Target, a DUF5319 domain-containing protein from Umezawaea: MAEPEEDHEHPELGDEERAELVGDLSDLAVYQALLEPGGVRGIVVDCGECEEPHFHDWALLRASLEQLLHDGRMRPHEPAYDPDPSSYVTWEYCRGYADGVTASEEAR

Starting nanobody, numbered sequentially along the chain: QVQLVETGGGLVQPGGSLRLSCTASGYRVFIVSNNWVRQAPGKGLEWLSGIGGIFGSKYYVDSVKGRFTISRDNAKNTLYLQMNSLQPDDTAVYFCARSGGFGPGEDLDYWGQGTQVTVSS

A model of the two together, with the target as the first chain:
Amino acid sequence: MAEPEEDHEHPELGDEERAELVGDLSDLAVYQALLEPGGVRGIVVDCGECEEPHFHDWALLRASLEQLLHDGRMRPHEPAYDPDPSSYVTWEYCRGYADGVTASEEAR
Amino acid sequence: QVQLVETGGGLVQPGGSLRLSCTASGYRVFIVSNNWVRQAPGKGLEWLSGIGGIFGSKYYVDSVKGRFTISRDNAKNTLYLQMNSLQPDDTAVYFCARSGGFGPGEDLDYWGQGTQVTVSS
Repeated sequence: MAEPEEDHEHPELGDEERAELVGDLSDLAVYQALLEPGGVRGIVVDCGECEEPHFHDWALLRASLEQLLHDGRMRPHEPAYDPDPSSYVTWEYCRGYADGVTASEEAR
Repeated sequence: QVQLVETGGGLVQPGGSLRLSCTASGYRVFIVSNNWVRQAPGKGLEWLSGIGGIFGSKYYVDSVKGRFTISRDNAKNTLYLQMNSLQPDDTAVYFCARSGGFGPGEDLDYWGQGTQVTVSS
């Protein structure tokens, strides 16, 4: 007895969802460029489902977002193995850092 | 079709707590930023809190920081606002609203119908 798996949990991204993910990928590239030279290895994210911090290296996170953009599938978290928490920052930290750089460049 | 539906409003005594829910359809709350906004009687709209898309960054207006907590359950496509230490001036209609692409608090394009919260002894 075989019932087809329901495939409705992998719907196409809507236009706004795609736009936000494209923006996130662009921002991720900027954040990596700004912060990786100073020793930041990636992003720490609080997992809403398990309520534990998850540490994602830059390249792995980018690959996960690219996969989501391509096929609409939310990959299970694959956090860094045995991370040094001091090498990771929050997305909010990255945005604040980058906004500060942008503001100083636009102040003339 | 984008829809947002708030539930969980009601009457509560000063100092009490209440949790609001906002169930979204037509988009995924873990991809697009979302917000809570309120309108007190005789006042304009006041943005309270927002939660970012993939990364879930949380933001609060100063007047609710420490008392209100935004969260979400991605599997249920639902946002929450946990409100503690409620006072009479928290009495308002509370709305959830979706951001239009620049993160929480920006370009709120779709709104729920609102849910009434009344804080009174």

All structures and outcomes described here are computed predictions, and none has been measured in an experiment.

## Mutant 1: Gly103Arg

Gly103Arg in CDR3 leaves computed binding about level with the starting design, which serves as the first reference. The glycine has no steady contact with the target. The arginine forms a salt bridge with target Asp99 but also lies against the positively charged target Arg95, and binder Ser33 loses its hydrogen bond to target Glu20. These gains and costs may cancel, and the swap is not kept.

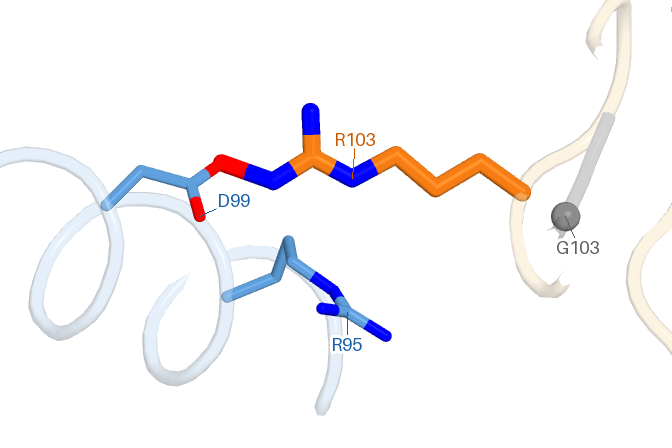
Gly103Arg beside target Arg95 and Asp99, with the old side chain in gray, the new one in orange and target residues in blue. In every panel, a dashed line is a polar contact in that particular model; only those that persist from model to model count as bonds in the text.

## Mutant 2: Arg28Asn and Ser33Thr

Together, the CDR1 swaps Arg28Asn and Ser33Thr are predicted to diminish binding. In the reference, Arg28 forms a salt bridge with target Glu17 and hydrogen bonds to the backbone of target Pro11 and Glu12, while Ser33 bonds to target Glu20. The mutant cannot be placed reliably on the target, so its contacts are unknown. A short, neutral asparagine could not keep the salt bridge, which may contribute.

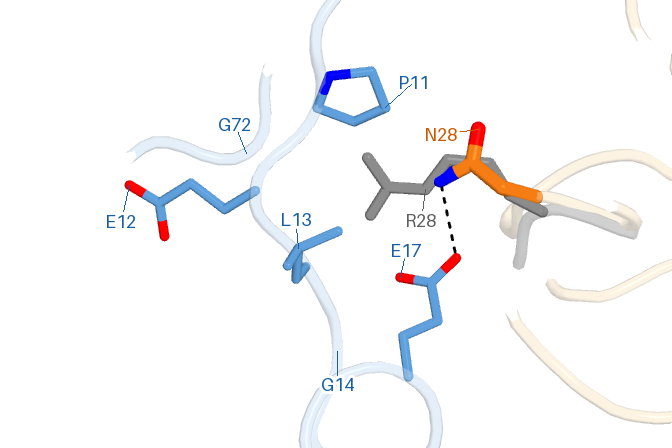
Arg28Asn with target Pro11, Glu12 and Glu17.

## Mutant 3: Ser33Ala

Ser33Ala is predicted to be tolerated, with little change in binding. Removing the hydroxyl removes the hydrogen bond to target Glu20, and the alanine finds no lasting contact in its place. That bond therefore seems to add little, perhaps because water can satisfy the glutamate equally well. The reference keeps its serine.

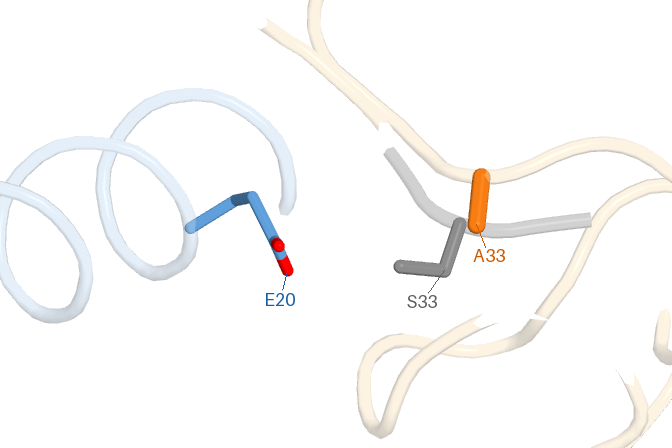
Ser33Ala next to target Glu20.

## Mutant 4: Arg28Asn and Ser57Tyr

With Arg28Asn and the CDR2 swap Ser57Tyr, computed binding goes down. Ser57 only grazes target Trp91 and Glu92 in the reference, and no dependable model shows where the tyrosine would go. Arg28Asn is shared with mutant 2, which casts suspicion on the lost charge pairing with target Glu17, though neither mutant isolates it.

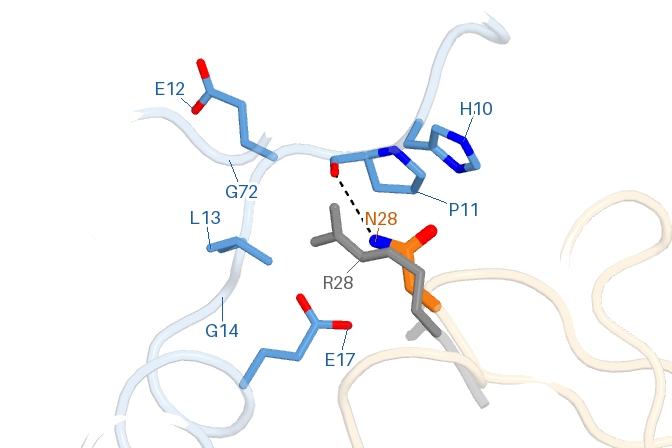
Arg28Asn near the target stretch from His10 to Gly14, along with Glu17 and Gly72.

## Mutant 5: Ser57Arg and Tyr59Asn

Combining Ser57Arg and Tyr59Asn in CDR2 is predicted to be damaging. In the reference, Tyr59 rests against target Glu92 and Ser57 lies at the edge of the same patch. An arginine could in principle pair with that glutamate, but the modelled complex is too uncertain to show it. Added bulk at position 57, loss of the ring at 59, or both could be responsible.

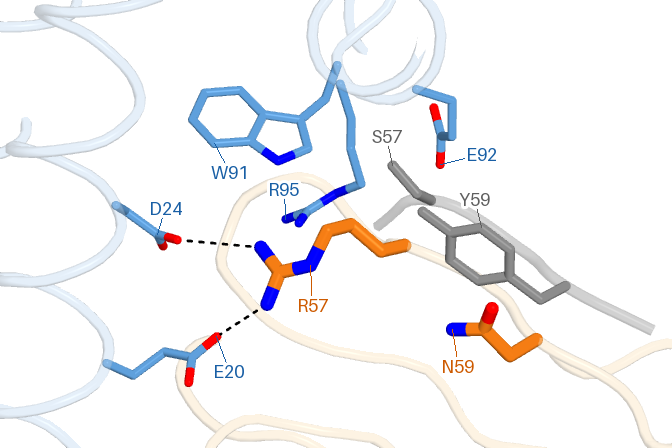
Ser57Arg and Tyr59Asn with target Trp91, Glu92 and Arg95.

## Mutant 6: Gly53Pro

Gly53Pro in CDR2 is predicted to diminish binding sharply. The glycine makes only glancing contact with target Glu20, and the mutant has no trustworthy bound structure, so contacts do not explain the size of the drop. Proline restricts the backbone and adds a ring, which may distort the loop carrying binder Ile54 and Phe55.

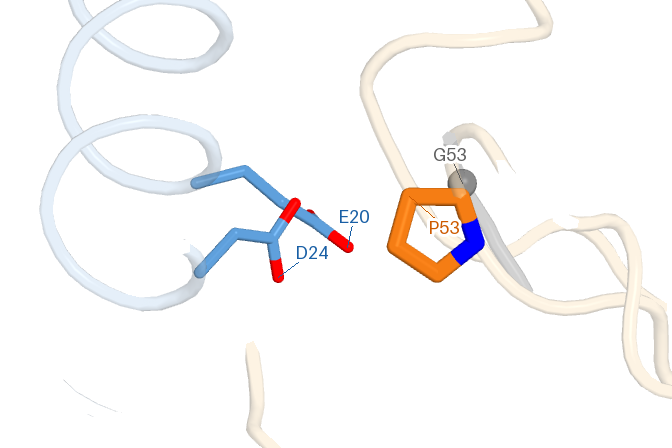
Gly53Pro overlaid on the reference pose, near target Glu20 and Asp24.

## Mutant 7: Ile31Gln and Ser57Gly

When Ile31Gln is paired with Ser57Gly, computed binding goes down steeply. Ile31 in CDR1 nestles against target Glu17, Leu21 and Leu68, whereas Ser57 is peripheral. The mutant's placement is unresolved. A polar amide would suit the leucines poorly, making Ile31Gln the likelier cause, but a glycine could also loosen CDR2.

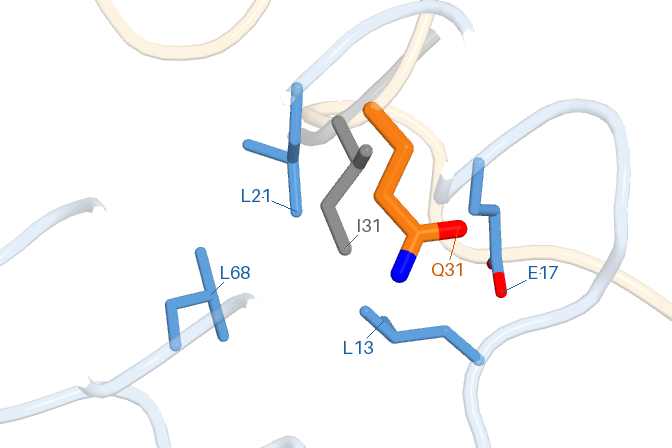
Ile31Gln overlaid on the reference pose, among target Leu13, Glu17, Leu21 and Leu68.

## Mutant 8: Arg28Leu

On its own, Arg28Leu is predicted to be highly damaging. No reliable complex emerges, but a leucine side chain can offer neither the salt bridge to target Glu17 nor the hydrogen bonds to the backbone of target Pro11 and Glu12. This swap isolates position 28 and suggests that a long, positive hydrogen-bond donor matters there.

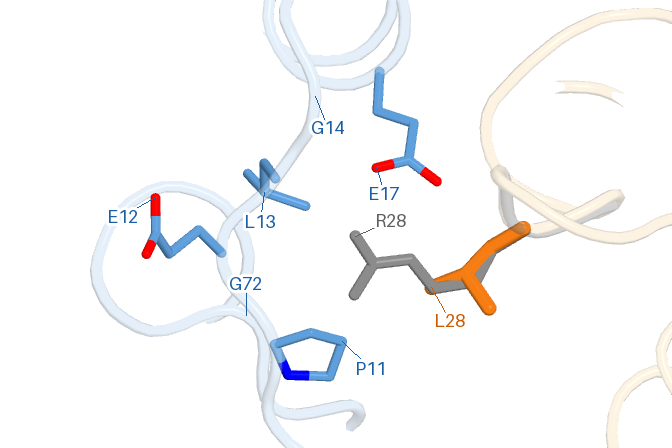
Arg28Leu overlaid on the reference pose, with target Pro11, Glu12 and Glu17.

## Mutant 9: Val32Ile

Val32Ile in CDR1 is predicted to boost binding greatly. Valine touches only target Glu17, while isoleucine also reaches Glu16. Binder Ile31 gains contact with target Glu20, and binder Ser33 gives up its hydrogen bond to that residue. Glutamates have nonpolar carbons beneath their charged tips, and a slightly larger aliphatic side chain probably covers these better along the target helix. This mutant becomes the reference.

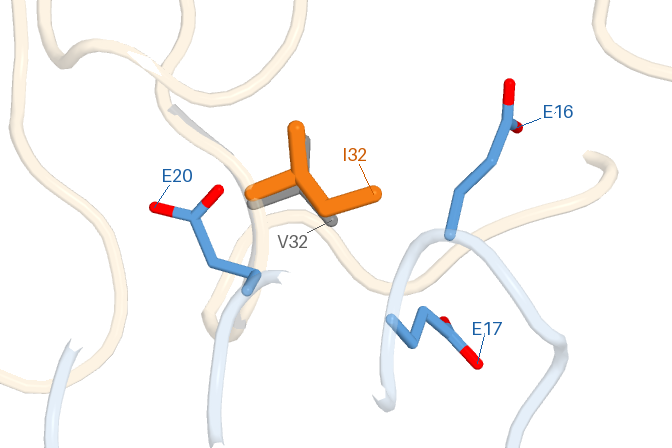
Val32Ile against target Glu16, Glu17 and Glu20.

## Mutant 10: Ile31Arg

With Ile31Arg, computed binding falls far below that of the new reference. Ile31 lies against target Glu17, Glu20 and Leu21, and the arginine mutant cannot be positioned with confidence. Despite the acidic neighbours, this site appears to need a compact nonpolar side chain, perhaps because a long, charged one is hard to bury beside target Leu21.

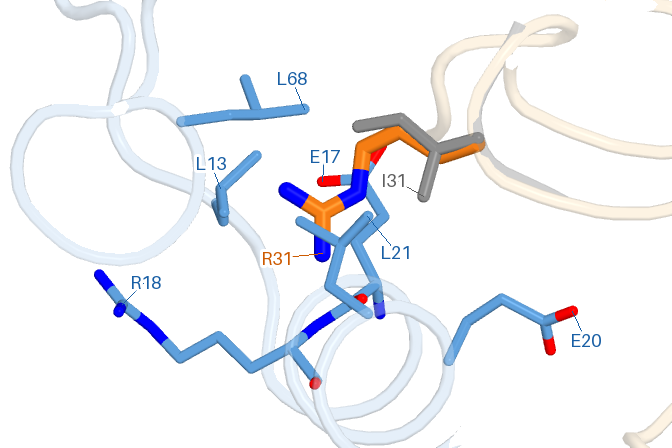
Ile31Arg overlaid on the reference pose, with target Glu17, Glu20, Leu21 and Leu68.

## Mutant 11: Ile32Leu and Phe102Arg

The pairing of Ile32Leu with Phe102Arg is predicted to be advantageous. Leu32 keeps the contacts with target Glu16 and Glu17 and adds Glu20. In CDR3, Phe102 has no steady partner, whereas Arg102 forms salt bridges with target Glu20, Asp24 and Asp27, lies over Gly23, and hydrogen bonds to the backbone of Glu20 and Gly23.

Elsewhere, binder Ser57 takes over from Tyr59 against target Glu92, and binder Asp109 no longer sits close to the like-charged target Glu16. Arginine is a natural match for the acidic cluster, but its share of the gain cannot be separated from the leucine's. Both swaps are carried into the new reference.

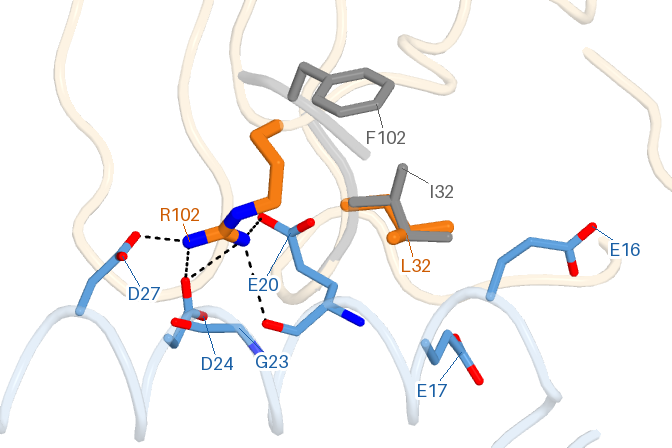
Phe102Arg and Ile32Leu with target Glu16, Glu17, Glu20, Gly23, Asp24 and Asp27.

## Mutant 12: Leu32Phe and Ile54Val

Leu32Phe and Ile54Val together send computed binding down. Phe32 touches the same target glutamates as the leucine. In CDR2, Ile54 contacts target Leu21 and Leu65, while the shorter valine keeps Leu65 and trades Leu21 for Met74. Among other shifts, binder Arg102 loses its salt bridge with target Glu20 and gains a backbone hydrogen bond to target Arg95. Poorer coverage of Leu21 or displacement by the larger ring could account for the decline.

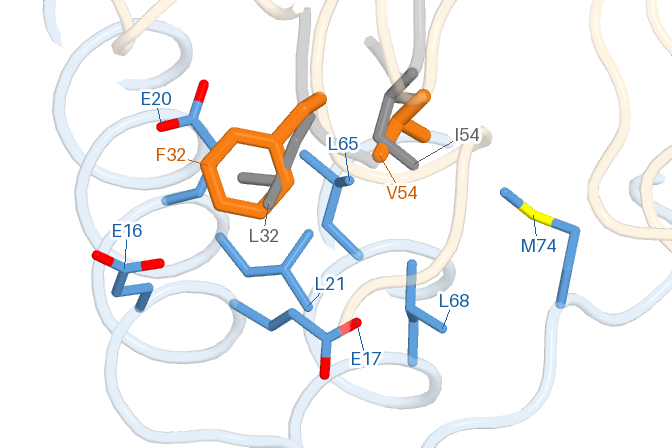
Ile54Val and Leu32Phe with target Glu16, Glu17, Glu20, Leu21, Leu65 and Met74.

## Mutant 13: Arg28Gln and Phe30Met

In CDR1, Arg28Gln with Phe30Met is predicted to diminish binding. Gln28 retains the hydrogen bond from its backbone to target Glu17 and adds one to the backbone of target Gly72. It loses the arginine's salt bridge and its close fit against target Leu13 and Glu17. Met30 keeps the phenylalanine's contact with target Met74 and also reaches Leu68. The new contacts apparently fail to make up for the lost charge, the lost ring, or both.

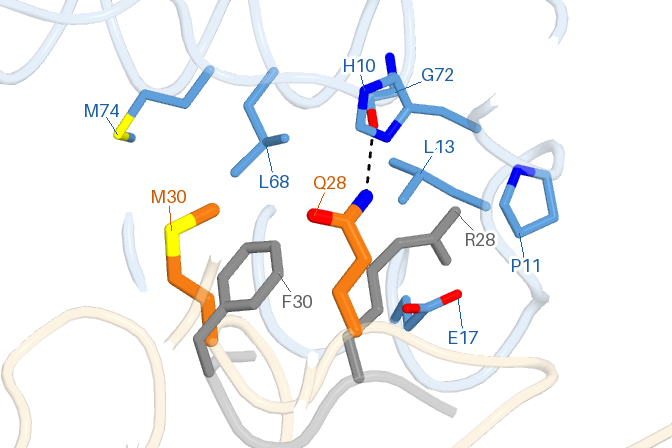
Arg28Gln and Phe30Met near target Leu13, Glu17, Leu68, Gly72 and Met74.

## Mutant 14: Arg28Tyr and Phe55Tyr

Arg28Tyr plus Phe55Tyr is predicted to be severely damaging. In the reference, Phe55 of CDR2 sits in a hydrophobic patch formed by target Ile43, Leu61 and Trp91, where an added hydroxyl might be buried without a partner. Tyr28 also lacks the charge that pairs with target Glu17. Either could matter, and the mutant's structure is too uncertain to tell them apart.

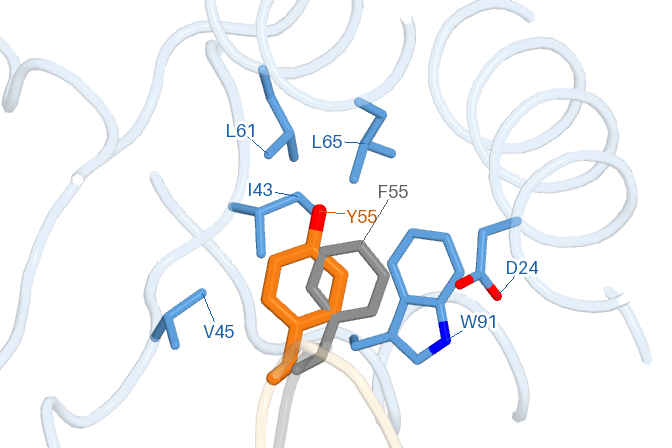
Phe55Tyr overlaid on the reference pose, among target Ile43, Val45, Leu61 and Trp91.

## Mutant 15: Arg28Tyr and Leu32Tyr

With Arg28Tyr and Leu32Tyr, computed binding drops a long way. Both original residues contact target Glu17, and no credible bound arrangement is found for their replacements. The pair removes a salt bridge and may crowd the target helix with bulky rings.

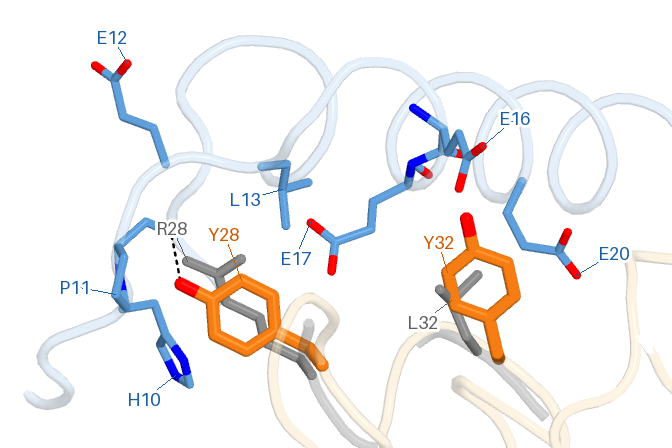
Arg28Tyr and Leu32Tyr near target Leu13, Glu16, Glu17 and Glu20.

## Mutant 16: Ser57His and Arg102Asn

Introducing Ser57His and Arg102Asn is predicted to diminish binding. His57 still touches target Glu92 but lacks the serine's hydrogen bond to it. Asn102 makes no lasting contact, so the whole network with target Glu20, Gly23, Asp24 and Asp27 disappears. This supports a role for Arg102, although the swap at position 57 may share the blame.

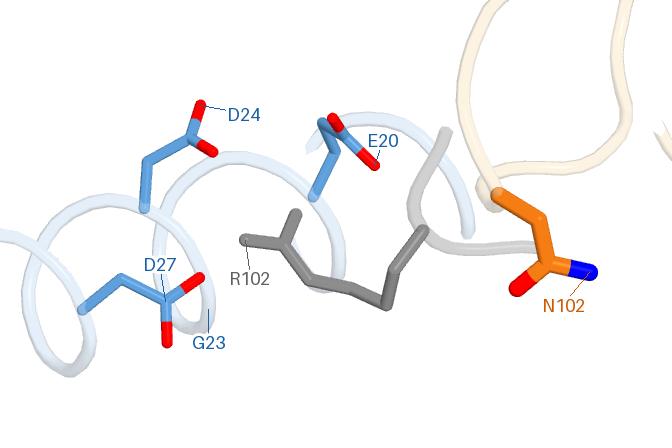
Arg102Asn with target Glu20, Gly23, Asp24 and Asp27.

## Mutant 17: Tyr59Arg

Tyr59Arg leaves computed binding essentially unchanged. In this reference the tyrosine only brushes target Glu92 and Arg95, and the arginine settles on no target residue. A salt bridge appears between binder Glu106 and target Arg95 without evident benefit. Position 59 seems peripheral here, and the swap is not adopted.

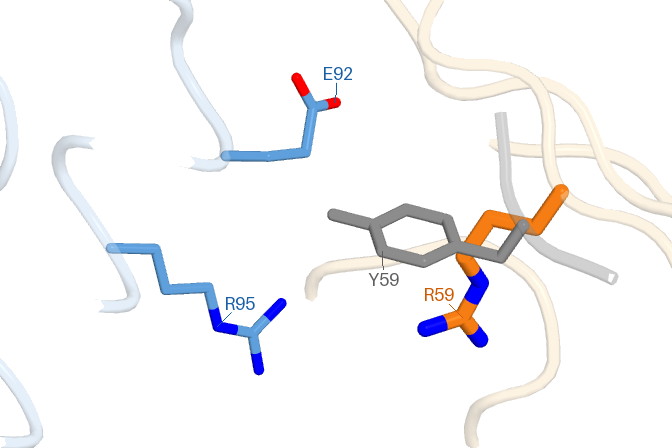
Tyr59Arg beside target Glu92 and Arg95.

## Mutant 18: Gly26Glu and Leu32Tyr

The CDR1 pair Gly26Glu and Leu32Tyr is predicted to diminish binding greatly. Position 26 has no steady target contact before or after. Tyr32 keeps the leucine's contacts and adds a hydrogen bond to the backbone of target Glu16. Among other shifts, binder Arg102 loses its salt bridge with target Glu20 and its bond to the backbone of Gly23. The ring may nudge the binder out of position, and extra negative charge may be repelled by the acidic target, but the contacts only partly explain so large a drop.

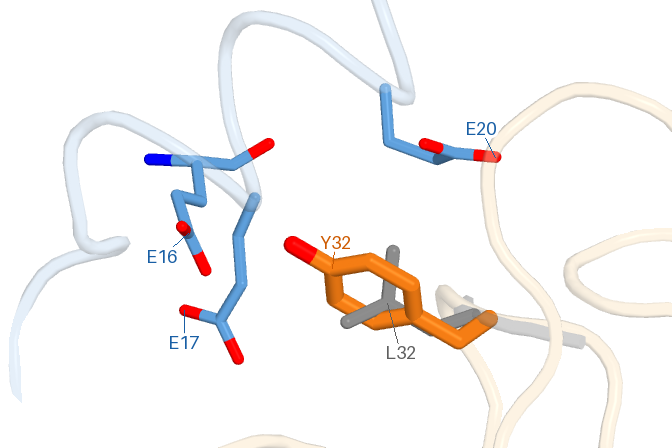
Leu32Tyr against target Glu16, Glu17 and Glu20.

## The resulting design

Mutant 11 is the best design overall and differs from the start by Val32Leu and Phe102Arg. Its predicted binding is far better than that of the start, and its modelled interface carries moderate confidence.

Final sequence: QVQLVETGGGLVQPGGSLRLSCTASGYRVFILSNNWVRQAPGKGLEWLSGIGGIFGSKYYVDSVKGRFTISRDNAKNTLYLQMNSLQPDDTAVYFCARSGGRGPGEDLDYWGQGTQVTVSS

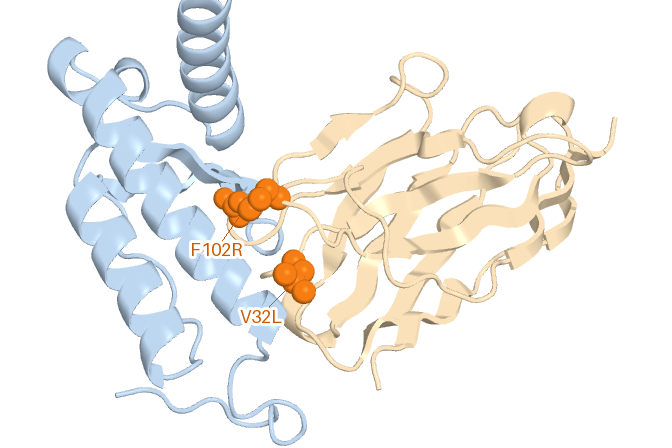
The whole final complex, with the target in pale blue, the binder in pale orange and the changed side chains, Leu32 and Arg102, as orange spheres.

## What this target wants from a binder

The predictions favor a binder that meets the target's acidic helix with both well-placed positive charge and aliphatic packing. Arginine at binder position 28 pairs with target Glu17, and arginine at 102 spans target Glu20, Asp24 and Asp27, though the evidence for 102 comes only from paired swaps. Between them, the models prefer isoleucine at binder position 31 and leucine or isoleucine at 32. Binder Phe30, Ile54 and Phe55 cover the neighbouring nonpolar surface, including target Met74, Leu21, Leu65, Leu61 and Trp91, and the predictions favor keeping them, again on the basis of paired swaps.

The computed results argue against removing Arg28, putting a polar or charged residue at position 31, or placing proline at 53. Aromatic residues at 32 also appear only in mutants with lower predicted binding. Positive charge alone is not enough: arginine at binder position 59 or 103 brings no predicted gain, and at 31 it is predicted to be highly damaging. It is favored where it can reach the target's carboxylates without displacing nonpolar packing.